Designing a minibinder against the mini-circle protein

The target is the mini-circle protein from Actinomycetes.

Target sequence: MTATVEPVTAERAALEHFLDAQRAAVVDIVEGLDEAGLARTTVPSGWTPDSLLRHLSGAEYYWFGVVMGVASNEKDDAFTAADQYRAQVAASVRAIRDMPLDTPTSGPVVDGLVDEVTTLRGVILHMIEETARHAGHLDIARELIDGQTGRGPR

Starting binder sequence: MARRRRARRRGEGGRGFTEEDLEEIVRLVRKRLPNASEERLRHIAPVVIFVYRNFPDLTIEEIIDMILF

The two are predicted to dock like this:
């Protein structure tokens, strides 16, 4: 019976912990922004907290839905960016819950990662990296908008 | 109409892929990655094409946004 309680390895738990921490960070840092704040540009390229969080929703769908072939696309024009992201994260979590880390990718992997991301393990590692990088972008944008710091310099 | 026209423009259950679609892919990728090599573009385009043909609710711009991080 201990085997049925232990299918999650220490490696799996660590990967999920770090990904979930970054997923929480991006939601937390936009919390409390009103509609004007969510639409505020802080860089010449023009992205906003709203558009960056929607980009992260798209990344969740691409990596777990297209590349792993198991998550549904939860995109809905009626959702706020945060609701869109939460819905897509939930779809990713459900889809991979019982999928082994060594499961091969089933959809095409974008250039620059095709030789490095070949299994679910690689997808999770990449999503930790991408989500953390954008959490840092959001930290800076939030501070520029209203002075609130997220997980800023530590 | 604009959203339906885009999907209707391709017409099929899966979408047809046109030379104009390829030109849009190249343009949008170059906008995001102005220094990308031709070899890199050769590797990105097939991913965009695959997603475009198999995931009918996505525009080319949305696909490029999803995959370029």
């Amino acid at each position: 019976m201990t085997a049925t309680v232990e299918p999650v390895t220490a490696e799996r738990a660590a990967l999920e912990h770090f990904l979930d921490a970054q997923r929480a960070a991006v939601v937390d840092i936009v919390e409390g922004l009103d509609e004007a704040g969510l639409a505020r540009t802080t860089v010449p390229s023009g992205w906003t907290p709203d558009s960056l969080l929607r980009h992260l929703s798209g990344a969740e769908y691409y990596w777990f839905g297209v590349v792993m072939g198991v998550a549904s696309n939860e995109k809905d024009d009626a959702f706020t960016a945060a609701d869109q992201y939460r819905a897509q994260v939930a779809a990713s979590v459900r889809a991979i819950r019982d999928m082994p880390l060594d499961t091969p990718t089933s959809g095409p992997v974008v250039d620059g990662l095709v030789d490095e991301v070949t299994t679910l393990r690689g997808v999770i590692l990449h999503m930790i990296e991408e989500t953390a990088r954008h959490a840092g972008h959001l930290d800076i944008a939030r501070e520029l908008i209203d002075g609130q710091t997220g997980r800023g310099p530590r | 109409m604009a959203r339906r026209r885009r999907a209707r423009r391709r017409g099929e259950g899966g979408r047809g892929f046109t030379e104009e679609d390829l030109e849009e892919i190249v343009r949008l990728v170059r906008k995001r990655l102005p220094n990308a090599s031709e070899e890199r573009l050769r590797h990105i385009a097939p991913v965009v094409i695959f997603v475009y043909r198999n995931f009918p609710d996505l525009t080319i711009e949305e696909i490029i946004d999803m995959i370029l991080f």

All structures and effects on binding described here are computed predictions, and none has been measured.

Trial 1. What is the expected effect of the binder mutation F55K?

Result: Binding is expected to stay about the same. In a binder loop, F55 rests against target Y61 and V66. Lysine keeps Y61 and trades V66 for a hydrogen bond to the backbone of target E74. Elsewhere, binder V51 gains contact with target Y62, while binder H43 and F69 lose hydrogen bonds. The changes may cancel out, and the starting design remains the baseline.

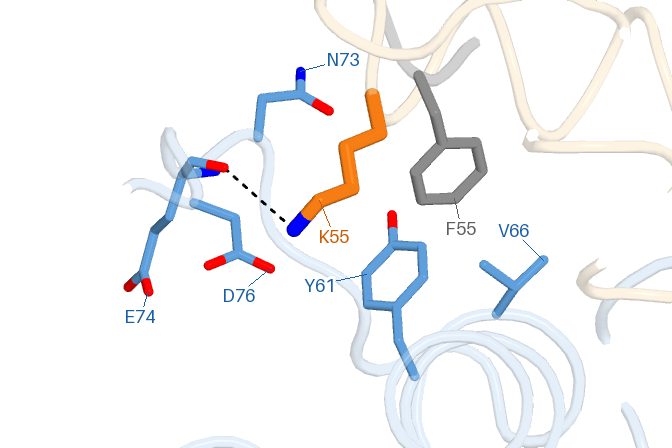
F55K near target Y61, V66 and E74, with the old side chain gray, the new one orange and target residues blue. Dashes in these pictures mark polar contacts in a single prediction; the discussion ignores those that don't recur across predictions.

Trial 2. Is M66T favourable or unfavourable for binding?

Result: Unfavourable, by prediction. M66, in binder helix 3, lies against target G58, Y61 and Y62. With threonine, the binder cannot be placed reliably on the target. A short, polar side chain probably cannot cover the surface that methionine reaches. M66 stays.

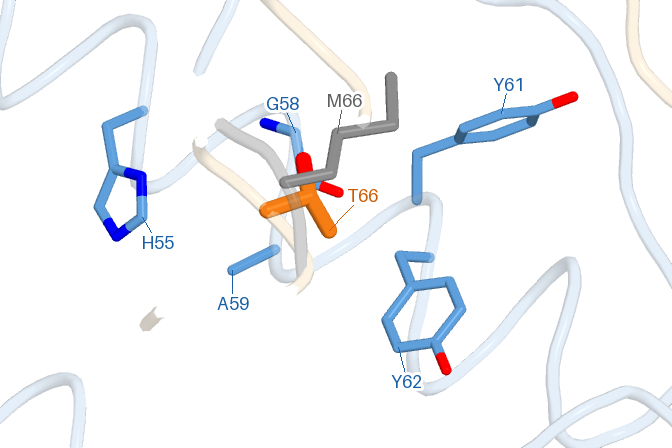
M66T near target G58, Y61 and Y62.

Trial 3. Would you expect F55N to destabilise the complex?

Result: No, the complex is predicted to be stabilised. Asparagine gives up target V66 but still touches target Y61 and now hydrogen-bonds to it. Tyrosine offers both a ring and a polar hydroxyl, so a small amide may suit it well. The gain comes even though binder H43 loses its hydrogen bond to target D111. F55N joins the baseline.

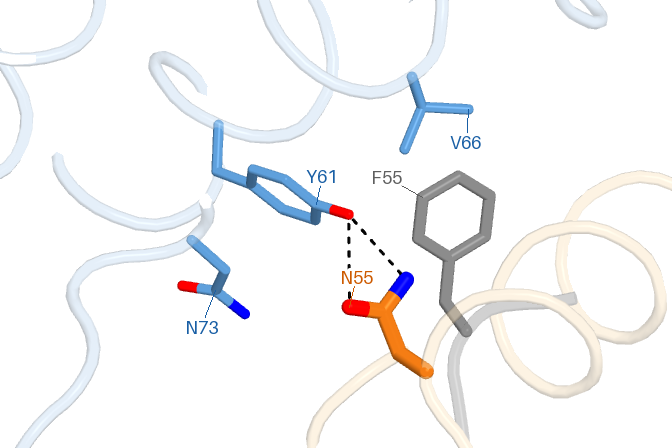
F55N near target Y61, V66 and N73.

Trial 4. If the R40K variant were built, would it beat the baseline?

Result: Probably not; they are predicted to be even. R40, in binder helix 2, forms a salt bridge with target D111, which the shorter lysine only grazes. Binder N55 meanwhile gains a hydrogen bond to target N73. Either this compensates or the bridge contributes little. R40 stays.

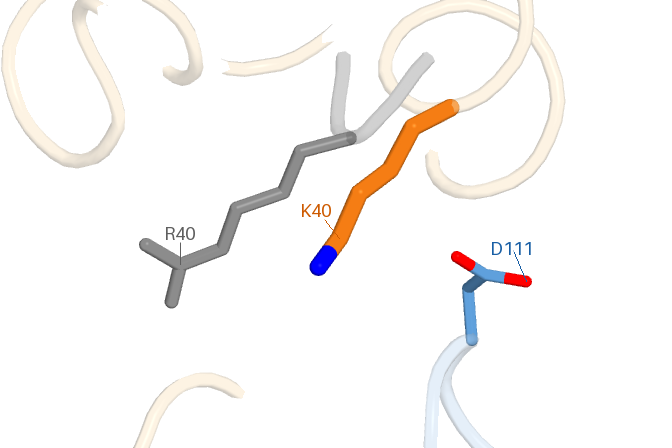
R40K near target D111.

Trial 5. Is weaker binding expected with F50M?

Result: Yes, weaker binding is predicted. F50, in binder helix 2, spans target V66 and P108, whereas methionine reaches only P108. A broad ring seems to cover this nonpolar patch better than a flexible chain. Binder N55 again bonds to target N73, but that does not rescue the variant, and F50 stays.

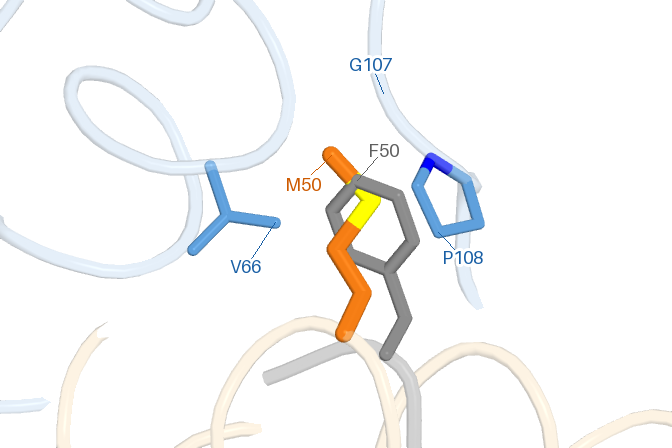
F50M near target V66 and P108.

Trial 6. What should P46R do to binding?

Result: It is expected to enhance binding. Neither residue makes a lasting target contact, but binder H43 gains hydrogen bonds to the backbone of target V109 and D111, and binder N55 gains one to target N73. Proline tends to distort helices, so removing it may let helix 2 present its other side chains better. P46R is carried forward.

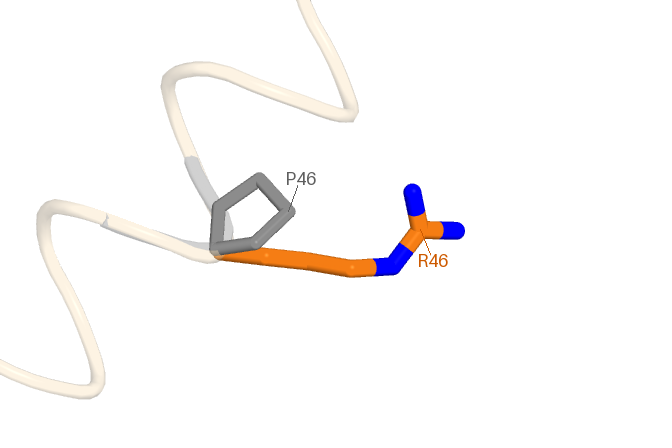
P46R, with no target residue close enough to draw.

Trial 7. Is F50H/N55R favourable or unfavourable?

Result: The prediction is unfavourable. Histidine keeps target P108 but loses V66. Arginine lies against target Y61 and N73 without asparagine's hydrogen bonds, and binder L58 parts from target K75. Either mutation could be responsible, and neither is kept.

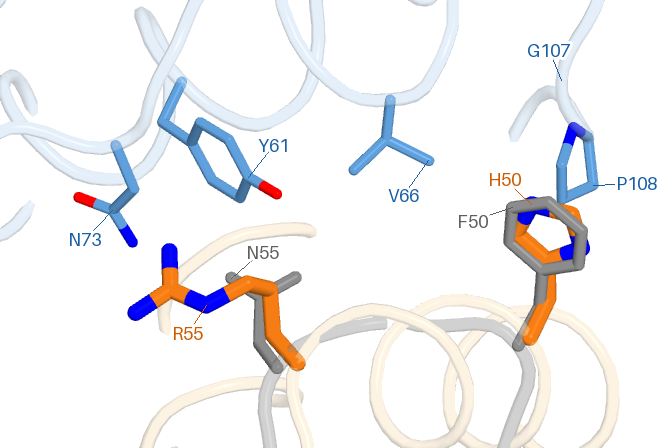
F50H/N55R near target Y61, V66, N73 and P108.

Trial 8. Would I44V destabilise the complex?

Result: No, predicted stability stays about the same. At this helix 2 position, both residues only skim target V110 and D111, so trimming a carbon presumably costs little. The baseline keeps I44.

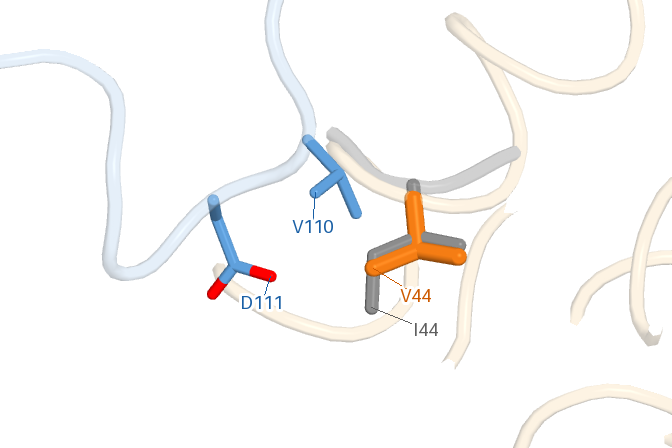
I44V near target V110 and D111.

Trial 9. Would an N54V/F69P variant outdo the baseline?

Result: Most likely yes, according to the prediction. In binder helix 2, N54 has no lasting target contact, and valine just brushes target Y61. At the binder's tail, F69 touches target L113, H126 and E130 and makes a backbone hydrogen bond to target R133. Proline retains only the E130 contact. These contacts do not explain the gain, and neither mutation can be credited alone. Both enter the baseline.

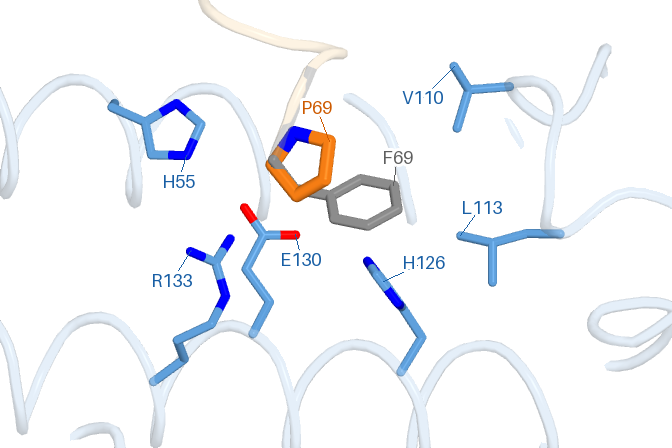
F69P near target L113, H126, E130 and R133.

Trial 10. What effect is expected from R27E?

Result: Essentially no effect is expected. Neither side chain engages the target from this spot in binder helix 1, which probably explains why reversing the charge is tolerated. R27 stays.

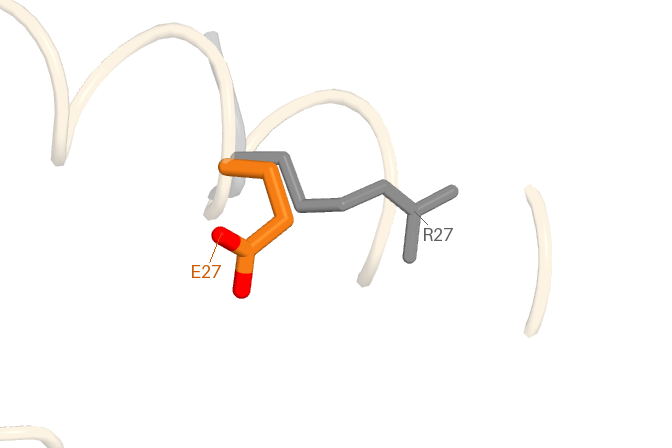
R27E, with no target residue close enough to draw.

Trial 11. Does P69K help or hurt predicted binding?

Result: It is predicted to hurt badly. Binder P69 sits against target E130, and with lysine no dependable bound arrangement emerges. Lysine might seem a natural partner for glutamate, but target R133 is also nearby and could repel it. Without reliable contacts, that remains a guess. P69 stays.

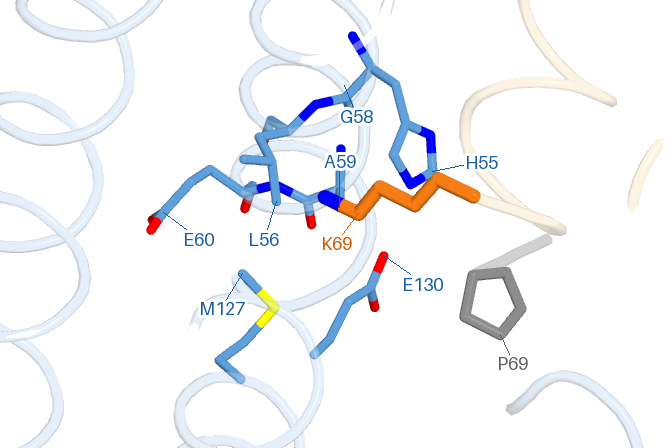
P69K laid onto the earlier design's pose, near target H55, M127 and E130.

Trial 12. Would you expect N55F to destabilise the complex?

Result: Yes, a large destabilisation is predicted. Restoring phenylalanine preserves contact with target Y61 but removes the hydrogen bonds to Y61 and N73. Binder V51 also loses target V66, and binder E62 loses its salt bridge to target K75. This suggests that N55 helps seat the neighbouring interface too, and the baseline keeps it.

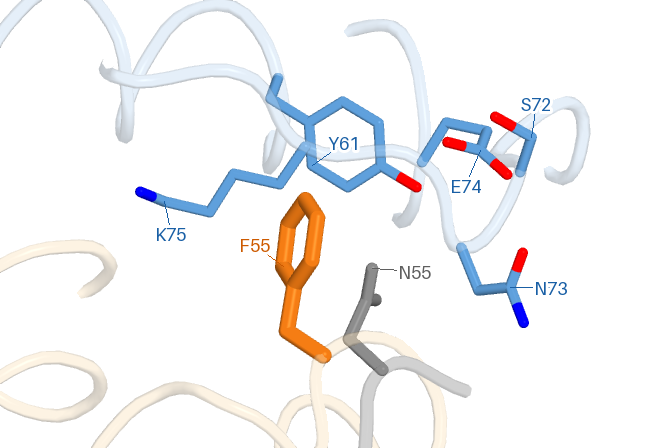
N55F near target Y61, N73 and K75.

Trial 13. If built, would the D65L variant beat the baseline?

Result: Probably not; the prediction puts them level. Both residues, in binder helix 3, make a backbone hydrogen bond to target H55, an interaction that plausibly depends little on the side chain. D65 stays.

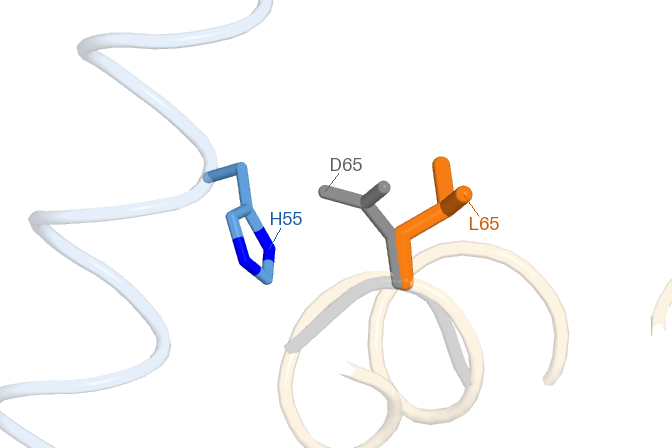
D65L near target H55.

Trial 14. Is the E62D/P69A variant expected to bind less well than the baseline?

Result: No, comparable binding is predicted. In binder helix 3, the shorter aspartate loses the salt bridge and hardly reaches target K75. Binder N55 also loses its bond to target N73. Alanine, however, holds on to target E130 and adds a backbone hydrogen bond to target R133. The effects may offset each other or may each be small. Neither mutation is kept.

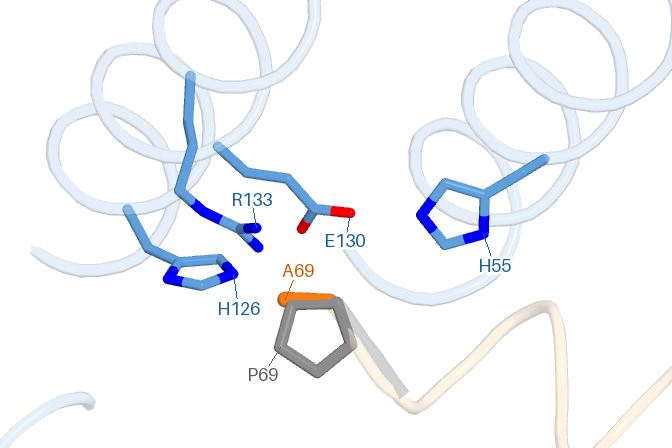
P69A near target E130 and R133.

Trial 15. How is V47L expected to affect binding?

Result: It is expected to diminish binding. V47, in binder helix 2, nestles against target Y62 and P108. Leucine keeps both and adds target V110, but binder V51 loses target Y62. The extra bulk may prop the helix away from that tyrosine. V47 stays.

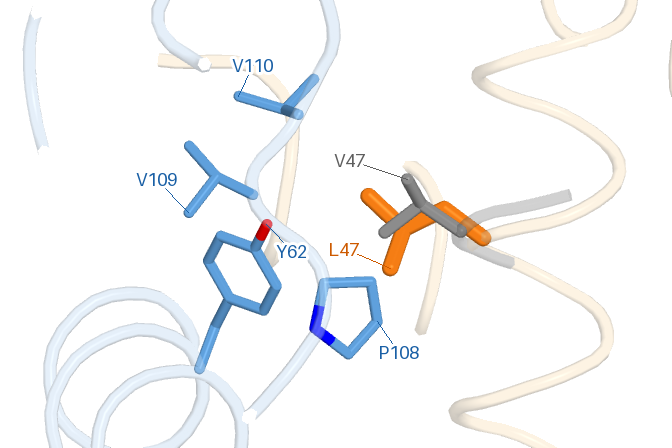
V47L near target Y62, P108 and V110.

Trial 16. Is F50Y favourable or unfavourable?

Result: Neither; it is predicted to be neutral. Tyrosine spans target V66 and P108 just as phenylalanine does, and binder H43 picks up target V110. The shared six-membered ring appears to be what counts, with the hydroxyl adding little. F50 stays.

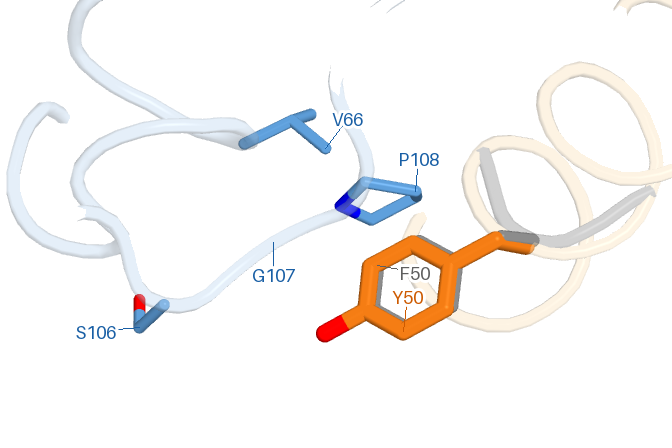
F50Y near target V66 and P108.

Trial 17. Would V47I/D65T destabilise the complex?

Result: Yes, the modelled complex is likely destabilised. Threonine preserves the backbone bond to target H55. Isoleucine keeps target Y62 and P108, and both it and binder H43 reach target V110, but binder V51 again loses Y62. The resemblance to V47L points to crowding at position 47, although this pair does not isolate it. Neither mutation is kept.

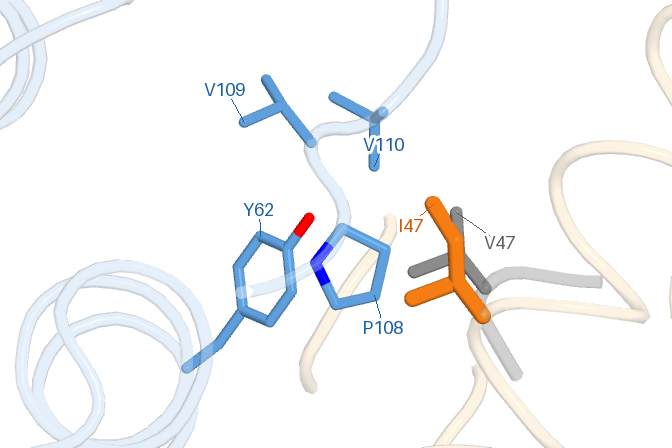
V47I near target Y62, P108 and V110.

The best design overall comes from trial 9 and carries P46R/N54V/F55N/F69P. It is predicted to bind far better than the starting design, and its interface is modelled with confidence.

Final binder sequence: MARRRRARRRGEGGRGFTEEDLEEIVRLVRKRLPNASEERLRHIARVVIFVYRVNPDLTIEEIIDMILP

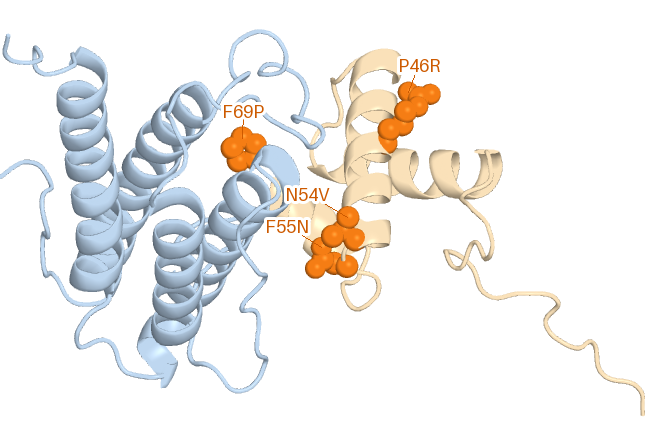
The whole final complex, with the target pale blue, the binder pale orange and side chains that differ from the start as orange spheres.

The predictions favour a binder that fits closely over target Y61, Y62, V66 and P108, using the nonpolar side chains of binder V47, F50, V51, M66 and I67. Among the residues tried, they prefer a compact valine at binder position 47, phenylalanine or tyrosine at 50, and a long, nonpolar methionine at 66. At 55 they favour asparagine, apparently for its hydrogen bond to target Y61. They also prefer arginine to proline at binder position 46, and valine at 54 paired with proline at 69.

Around this core, binder H43 bonds to the backbone of target V109 and D111, and binder L58 leans on target K75. Binder R40 and E62 form salt bridges with target D111 and K75 respectively, though variants lacking either bridge can hold level. Binder positions 27, 44 and 65 tolerate the single mutations tried. The predictions argue against extra bulk at 47, giving up the six-membered ring at 50, returning to phenylalanine at 55, threonine at 66 and lysine at 69.